Side-chain changes in a minibinder against an Enterococcus DUF86 protein

The target is a DUF86 domain-containing protein from Enterococcus.

Target sequence: MIGMKEQLALTRILTLIEQIDGTVTRFGDGLSIFQSDVDFQNSVAFSLVQIGETVRNDLSQEFKEKYNAVQWDGYRMLRNALAHEYSQMDFEYLWESTKNPMNELRDYCQHILKENRN

Starting binder sequence: SRRLPRRQMRRILKRGIIYLAIEYPDASSDLIQQLEDIVDDNFGEDDEEEITLDQLLDIVADSLAPYIEENPGEGARDHKRALERIIRRIFARA

The two are predicted to dock like this:
């Protein structure tokens, strides 16, 4: 059983993933488009910062140990890098994080919420 | 061979660990923590000593070897190989 704080956190993560999906649809689903458009980069990066912030602040260590099919600390670590070292970011890897890893994060958050829906 | 300050190699390694964690969610939390410890133990934020990519990869492999030996069923050898590929890609662009 997960608490209200964690349920709200997972819901917020899902909303942020939906925002990333919408951003990709709006600007265009292509690495070269992403690499050439600062507004596209900034929008995706900020959504990823918010995901990592939510992981850092709202998911307990107990939660992360129990629900370990996603490496939650990767998103916290990404948030730290985006906040402090954005100019040194490899945008190809940032782009790739919006693909299969994002689908896996979405599916797992949905799974956890479904399992804990009373 | 191209040489970079250890402080820059620290940033390359940190980035590689992030991408490993996100792209390979089956990489255990213990492995990720071990890799973060390797960063802190071997690479200072202000360290100007220059090393090559091969020296960076040797430090990582040597430091991770006991973990891999102690956890043979975890797939950490495959995760190390993935990390090495990621680091090489980041380094090529540095």
């Amino acid at each position: 059983m997960i608490g209200m704080k964690e349920q709200l956190a997972l819901t917020r993560i899902l909303t942020l993933i939906e925002q990333i999906d919408g951003t990709v649809t709006r600007f265009g689903d292509g690495l070269s488009i992403f690499q050439s458009d600062v507004d596209f980069q900034n929008s995706v990066a900020f959504s990823l910062v918010q995901i990592g912030e939510t992981v850092r602040n709202d998911l307990s260590q107990e939660f992360k140990e129990k629900y370990n099919a996603v490496q939650w600390d990767g998103y916290r670590m990404l948030r730290n890098a985006l906040a402090h070292e954005y100019s040194q970011m490899d945008f190809e890897y940032l782009w790739e994080s919006t693909k299969n890893p994002m689908n896996e994060l979405r599916d797992y958050c949905q799974h956890i919420l479904k399992e804990n829906r009373n | 061979s191209r040489r970079l300050p250890r402080r820059q190699m620290r940033r390359i390694l940190k980035r590689g660990i992030i991408y490993l964690a996100i792209e390979y969610p089956d990489a255990s939390s213990d492995l990720i923590q071990q890799l973060e410890d390797i960063v802190d133990d071997n690479f200072g934020e202000d360290d100007e000593e220059e090393i090559t990519l091969d020296q960076l990869l040797d430090i990582v492999a040597d430091s991770l070897a006991p973990y891999i030996e102690e956890n043979p069923g975890e797939g950490a050898r495959d995760h190390k190989r993935a990390l090495e590929r990621i680091i090489r890609r980041i380094f090529a662009r540095a």

Every structure and every effect on binding described here is a computed prediction, not a measurement.

Trial 1. The change Ile18→Arg, in helix 1 of the binder, ranks far worse than the starting design, which serves as the parent sequence. Ile18 rests against target Met77 and Leu78, two nonpolar side chains on a helix. With arginine the binder cannot be placed reliably on the target, so there are no new contacts to interpret. A likely cause is that a long, charged side chain is costly to bury against a surface that offers it no opposite charge. Ile18 stays.

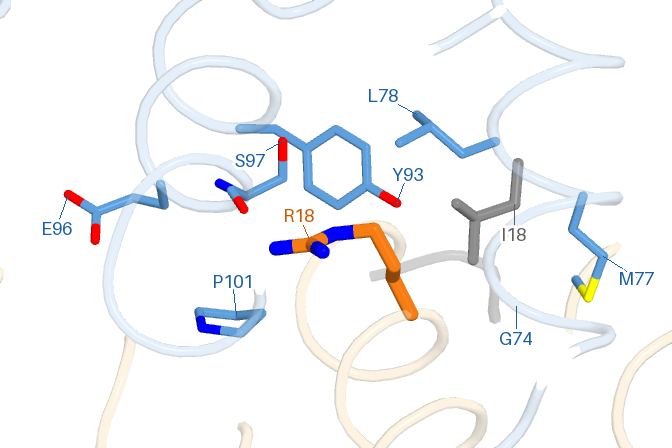
Binder Ile18→Arg near target Met77 and Leu78, with the old side chain in gray, the new one in orange and target residues in blue. Each close-up shows one of several predicted models, with close polar atoms joined by dashes; the text follows the consensus of the predictions, so the two can differ.

Trial 2. Tyr19→Phe, also in binder helix 1, is predicted to stabilize the complex. The tyrosine lies against target Tyr93 alone, whereas phenylalanine keeps that contact and adds target Leu78 and Leu94. The two residues differ only by a hydroxyl group, which needs water or a hydrogen-bond partner. Removing it probably lets the ring settle among the leucines. The variant becomes the parent sequence.

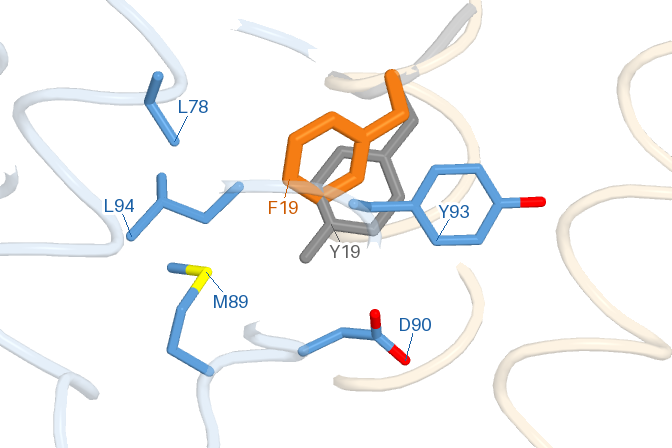
Binder Tyr19→Phe with target Leu78, Met89, Tyr93 and Leu94.

Trial 3. For Ile22→Val, in binder helix 1, the predicted effect is strongly negative. Isoleucine fits among target Gly74, Tyr75, Leu78 and Pro101. Valine still meets Gly74, Tyr75 and Pro101 and picks up target Ser97, but it no longer reaches Leu78. Both side chains are nonpolar and branched, so the result suggests a close-fitting pocket in which the loss of a single carbon leaves a costly gap. The parent sequence keeps Ile22.

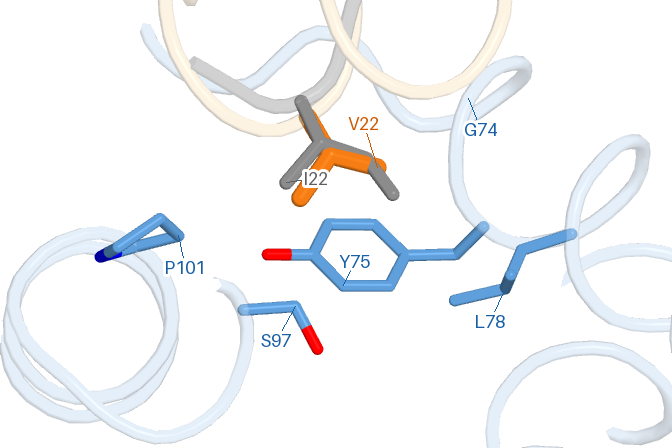
Binder Ile22→Val among target Gly74, Tyr75, Leu78, Ser97 and Pro101.

Trial 4. Glu36→Lys reverses a charge in binder helix 2 and is expected to reduce affinity. Glutamate forms a salt bridge with target Arg76 and leans on target Met77. Lysine retains the Met77 contact and finds its own salt bridge, to target Asp73, but it also brings a positive charge close to Arg76. Elsewhere, binder Ile17 and Ile32 both lose contact with Met77. Repulsion and lost packing together appear to outweigh the new ion pair, and the change is dropped.

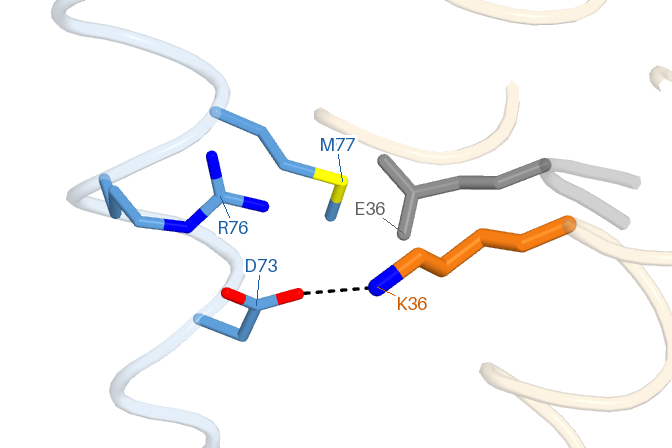
Binder Glu36→Lys beside target Asp73, Arg76 and Met77.

Trial 5. Ser28→Asn, in the binder loop between helices 1 and 2, is inferior by the score. Either residue only grazes target Gln71, so the contacts at this position do not explain the result. The one loss is nearby, where binder Pro25 comes away from target Val70. Asparagine may alter the shape of the loop, although that is only an inference. Ser28 is retained.

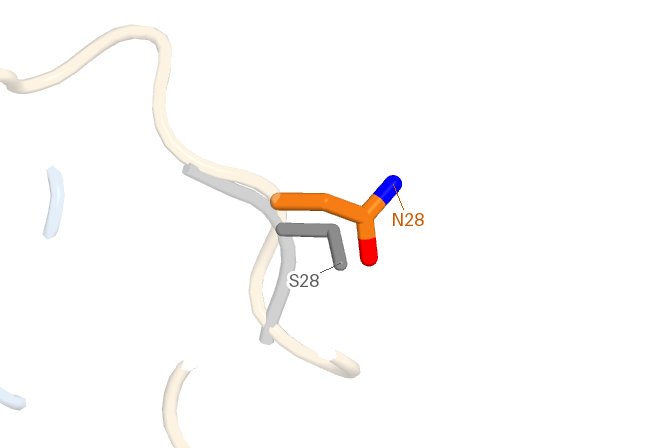
Binder Ser28→Asn, with no target residue near enough to be drawn.

Trial 6. Arg89→Lys, in binder helix 4, ranks better than the parent sequence. Arginine lies along target Tyr93 and makes a salt bridge with target Glu96, while lysine keeps only the Tyr93 contact. At the same time, binder Glu23 is no longer close to Glu96, which removes a pairing of two negative charges. That relief may contribute, and an exposed salt bridge is often worth little because water competes for both partners, but the contacts do not settle the cause. Lys89 is carried forward with Phe19.

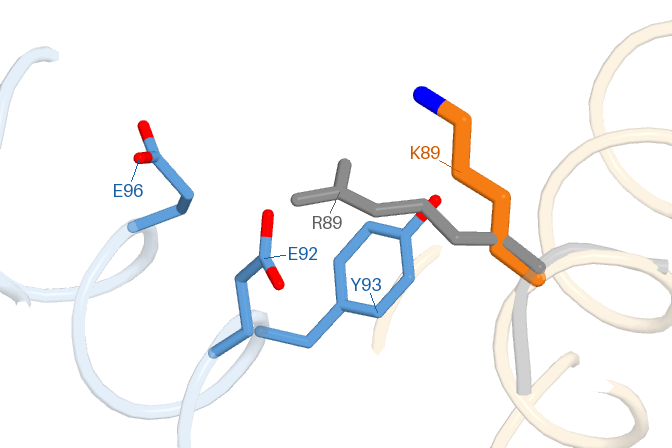
Binder Arg89→Lys with target Glu92, Tyr93 and Glu96.

Trial 7. Ile32→Gln, in binder helix 2, is predicted to destabilize the complex severely. Isoleucine sits against target Gln71 and Met77, and glutamine makes only marginal contact with either. The damage extends to its neighbors in the binder: Ala21 loses its packing against Gln71, and Ser29 loses its hydrogen bond to the same residue. The nonpolar side chain at position 32 therefore seems to support a whole cluster of interactions in a way that a flexible, polar one cannot. The parent sequence is unchanged.

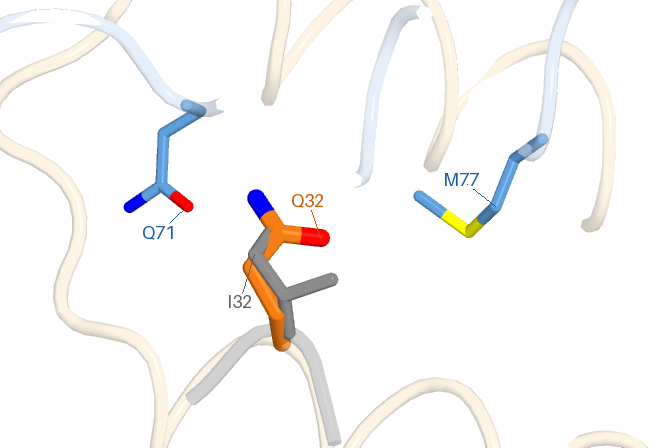
Binder Ile32→Gln next to target Gln71 and Met77.

Trial 8. With Phe19→Val, in binder helix 1, the predicted effect is negative. In the current parent sequence the ring touches target Leu78, Met89, Tyr93 and Leu94. Valine reaches only Tyr93, and binder Ile32 also loses its contact with target Met77. Read together with trial 2, this suggests that the site needs both reach and a nonpolar tip. Tyrosine has the first, valine the second and phenylalanine both. Phe19 stays.

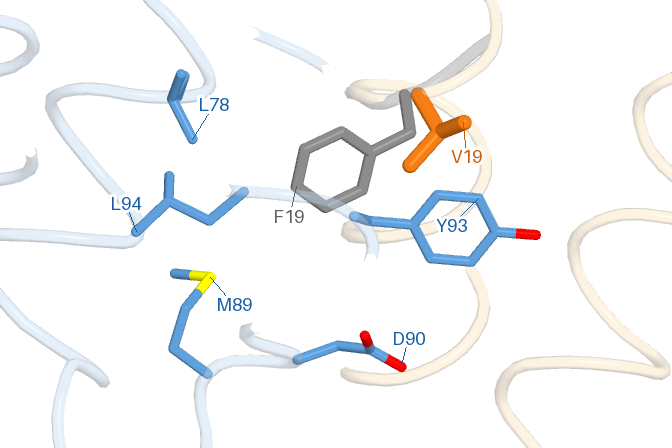
Binder Phe19→Val with target Leu78, Met89, Tyr93 and Leu94.

Trial 9. Arg15→Gln, in binder helix 1, is expected to enhance affinity. Arginine engages target Glu85 through a salt bridge and a hydrogen bond to its backbone. Glutamine instead forms hydrogen bonds to the backbone of target Gln88 and Asp90 and rests against target Met89. An amide can both donate and accept hydrogen bonds, which suits an exposed stretch of main chain, and it is cheaper to withdraw from water than a charged group. These features plausibly more than repay the lost salt bridge. Gln15 joins Phe19 and Lys89 in the parent sequence.

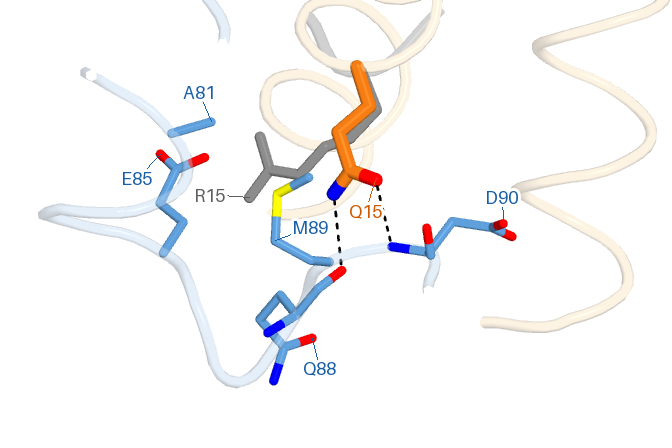
Binder Arg15→Gln near target Glu85, Gln88, Met89 and Asp90.

Trial 10. Arg11→Thr, one turn earlier in binder helix 1, ranks about level with the parent sequence. Arginine lies against target Glu85 and Gln88 without forming a salt bridge. Threonine preserves both contacts and adds a hydrogen bond to Glu85. The new bond brings no evident gain, perhaps because it only replaces bonds that the two groups would otherwise make with water. Arg11 is kept.

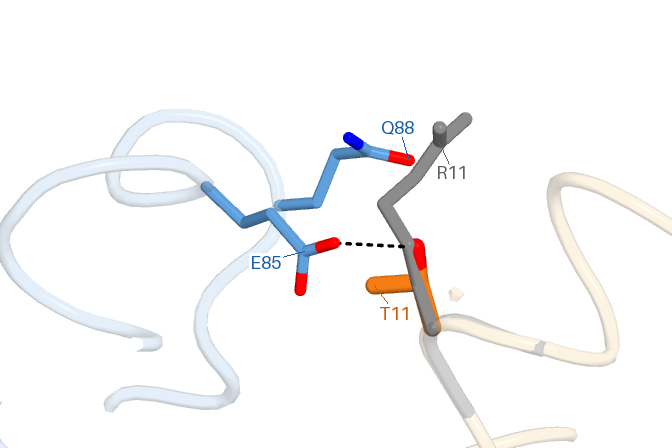
Binder Arg11→Thr with target Glu85 and Gln88.

Trial 11. For Arg11→Ser, at the same binder position, the predicted effect is essentially neutral. Serine forms a hydrogen bond to target Glu85, as threonine does, but gives up the packing that arginine has against target Glu85 and Gln88. Since threonine has both the bond and the packing and does no better, the simplest reading is that neither contributes much. The change is not adopted.

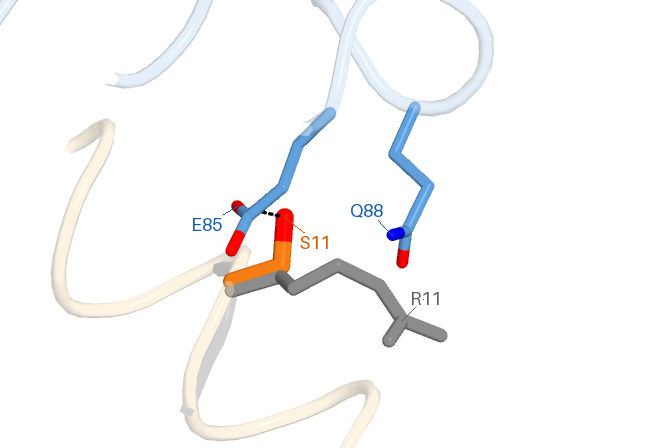
Binder Arg11→Ser beside target Glu85 and Gln88.

Trial 12. Arg11→Leu in the binder is expected to leave affinity about where it is. Leucine touches target Glu85 and Gln88 just as arginine does, though its side chain has no charge and cannot form hydrogen bonds. The positive charge at position 11 thus appears dispensable, even beside an acidic target residue. The parent sequence remains as it is.

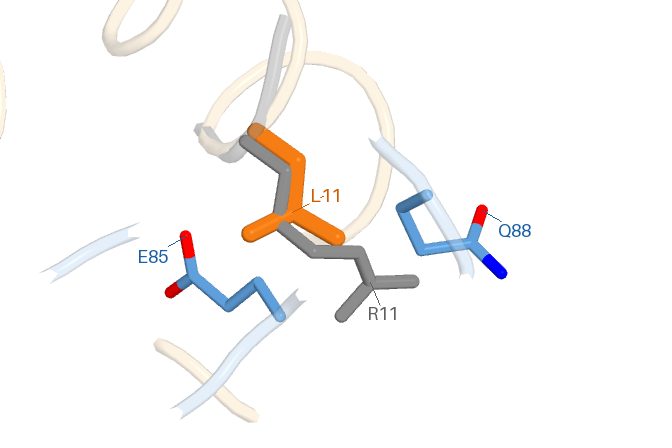
Binder Arg11→Leu next to target Glu85 and Gln88.

Trial 13. Ile22→Trp, in binder helix 1, is greatly inferior by the score. Tryptophan keeps the contacts with target Tyr75, Leu78 and Pro101, and exchanges target Gly74 for Ser97. Around it, binder Phe19 loses target Leu78 and Leu94, and binder Glu23 loses target Tyr93. The bulky indole probably props the surfaces apart and spoils the packing of its neighbors. With valine also heavily penalized in trial 3, this pocket seems to select for size and shape as well as nonpolar character. Ile22 is retained.

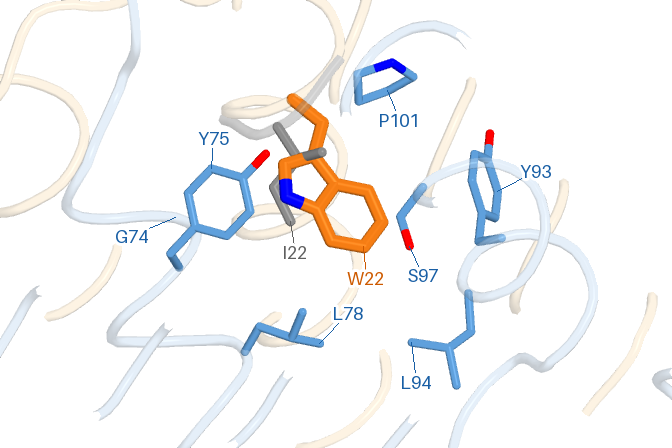
Binder Ile22→Trp among target Gly74, Tyr75, Leu78, Tyr93, Leu94, Ser97 and Pro101.

Trial 14. Ile18→Thr, in binder helix 1, is predicted neither to stabilize nor to destabilize the complex appreciably. Threonine maintains both of isoleucine's contacts, with target Met77 and Leu78. It branches at the same carbon and retains a methyl group, which may be enough to cover this surface. The contrast with arginine in trial 1 suggests that the position tolerates some polarity in a compact residue, but not a long, charged side chain. Ile18 stays in the parent sequence.

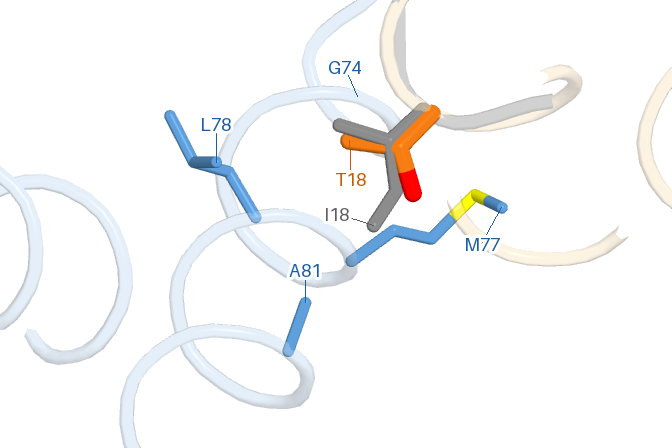
Binder Ile18→Thr with target Gly74, Met77, Leu78 and Ala81.

Trial 15. Glu23→Lys, a charge reversal in binder helix 1, is comparable to the parent sequence by the score. Both residues lie against target Tyr93, presumably through the methylene groups they have in common. One might expect lysine to profit from target Glu96, but it forms no salt bridge there, and the close approach of Glu23 to Glu96 has been gone since trial 6. The sign of the charge seems to matter little in this background. Glu23 is kept.

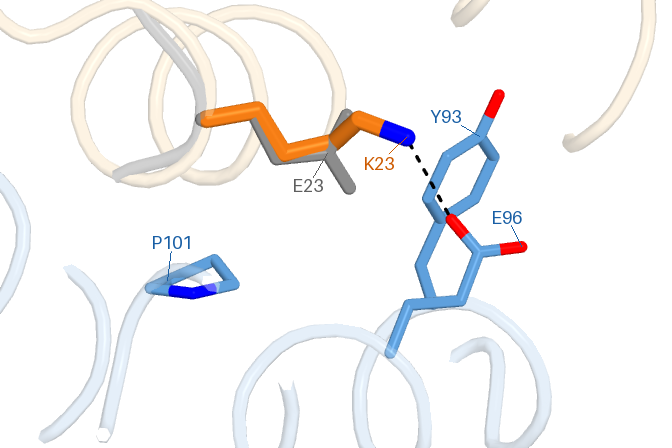
Binder Glu23→Lys near target Tyr93, Glu96 and Pro101.

Trial 16. Glu36→Ser, in binder helix 2, ranks about the same as the parent sequence. Serine gives up the salt bridge to target Arg76 and only brushes target Met77, so the contacts alone would suggest a loss. Glutamate's interactions apparently bring little net benefit. This sharpens the reading of trial 4: the penalty for lysine more likely comes from the added positive charge or the disturbed packing around Met77 than from the missing salt bridge. The change is not carried forward.

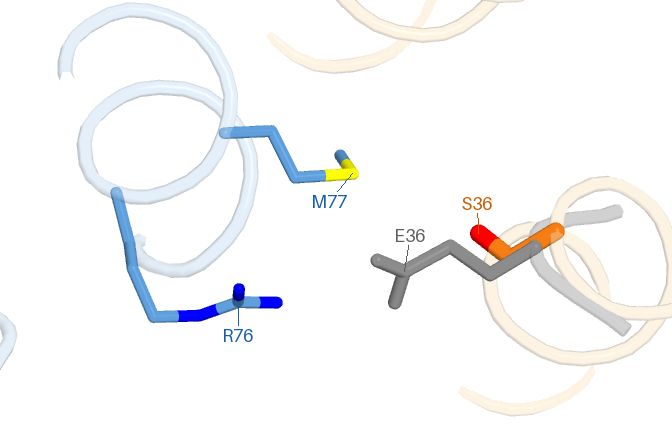
Binder Glu36→Ser beside target Arg76 and Met77.

Trial 17. The predicted effect of Ile90→Leu, in binder helix 4, is negligible. Each isomer rests against target Asp90 and Tyr93. Moving the branch point preserves volume and nonpolar character, and this part of the target seems to accept either shape. The binder keeps Ile90.

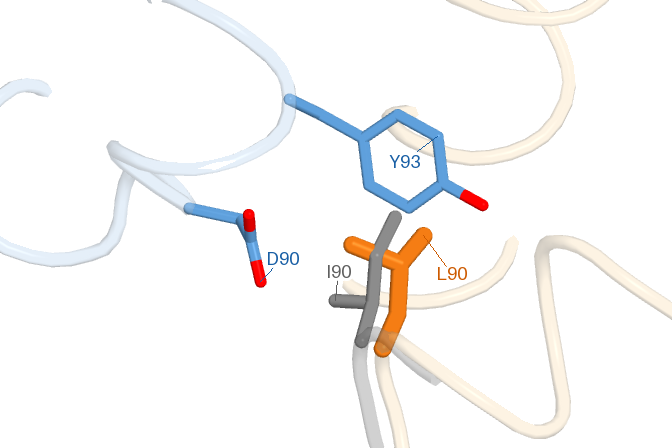
Binder Ile90→Leu with target Asp90 and Tyr93.

Trial 18. Arg11→Tyr, in binder helix 1, is expected to make little difference to affinity. Tyrosine meets target Glu85 and Gln88, the same partners as arginine, and its ring finds no others. Small polar, aliphatic, aromatic and positively charged residues all rank alike here, as one would expect of a position at the rim of an interface. Arg11 remains.

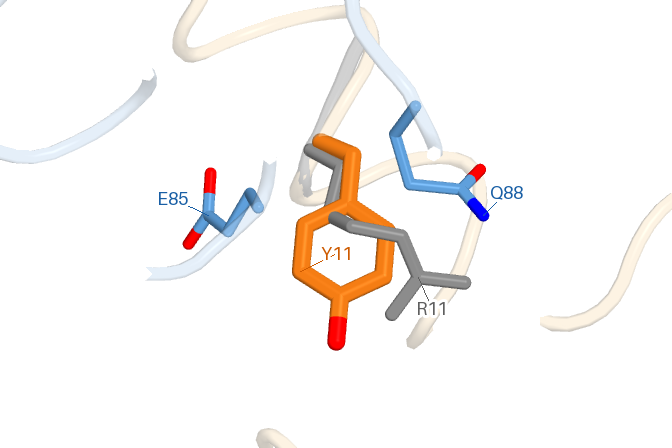
Binder Arg11→Tyr with target Glu85 and Gln88.

The best design overall is the parent sequence established in trial 9, which carries Arg15→Gln, Tyr19→Phe and Arg89→Lys. It ranks far better than the starting design, and its interface is predicted with confidence.

Final binder sequence: SRRLPRRQMRRILKQGIIFLAIEYPDASSDLIQQLEDIVDDNFGEDDEEEITLDQLLDIVADSLAPYIEENPGEGARDHKRALERIIRKIFARA

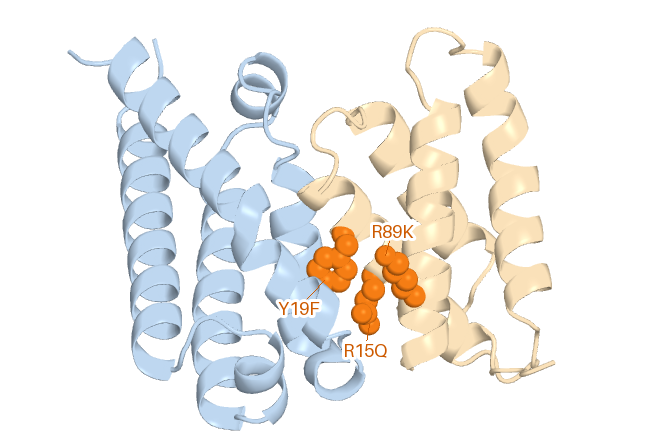
The whole final complex, with the target in pale blue, the binder in pale orange and the side chains changed by Arg15→Gln, Tyr19→Phe and Arg89→Lys as orange spheres.

Against this target, the predictions favor a closely fitted nonpolar core presented by binder helices 1 and 2. Binder position 22 does best with isoleucine, which fits among target Gly74, Tyr75, Leu78 and Pro101. Position 19 favors an aromatic ring without a hydroxyl, able to reach target Leu78, Met89, Tyr93 and Leu94. Position 18 suits a compact, branched residue, isoleucine or threonine, against target Met77 and Leu78. Position 32 favors isoleucine against target Gln71 and Met77, where it appears to support the contacts that binder Ala21 and Ser29 make with Gln71.

Around that core, the predictions favor glutamine at binder position 15, bonded to the backbone of target Gln88 and Asp90, and lysine over arginine at position 89, beside target Tyr93. Salt bridges are a poor guide here, since those at binder positions 15, 36 and 89 can each be given up without a predicted penalty. Binder position 11 accepts a wide range of side chains, position 23 takes either glutamate or lysine, and position 90 takes either isoleucine or leucine.

The changes to avoid, according to the predictions, are chiefly those that disturb the core: arginine at binder position 18, a residue as small as valine or as large as tryptophan at 22, and glutamine at 32. Smaller but clear predicted penalties go with valine at 19, asparagine at loop position 28, and lysine at 36, where it faces target Arg76.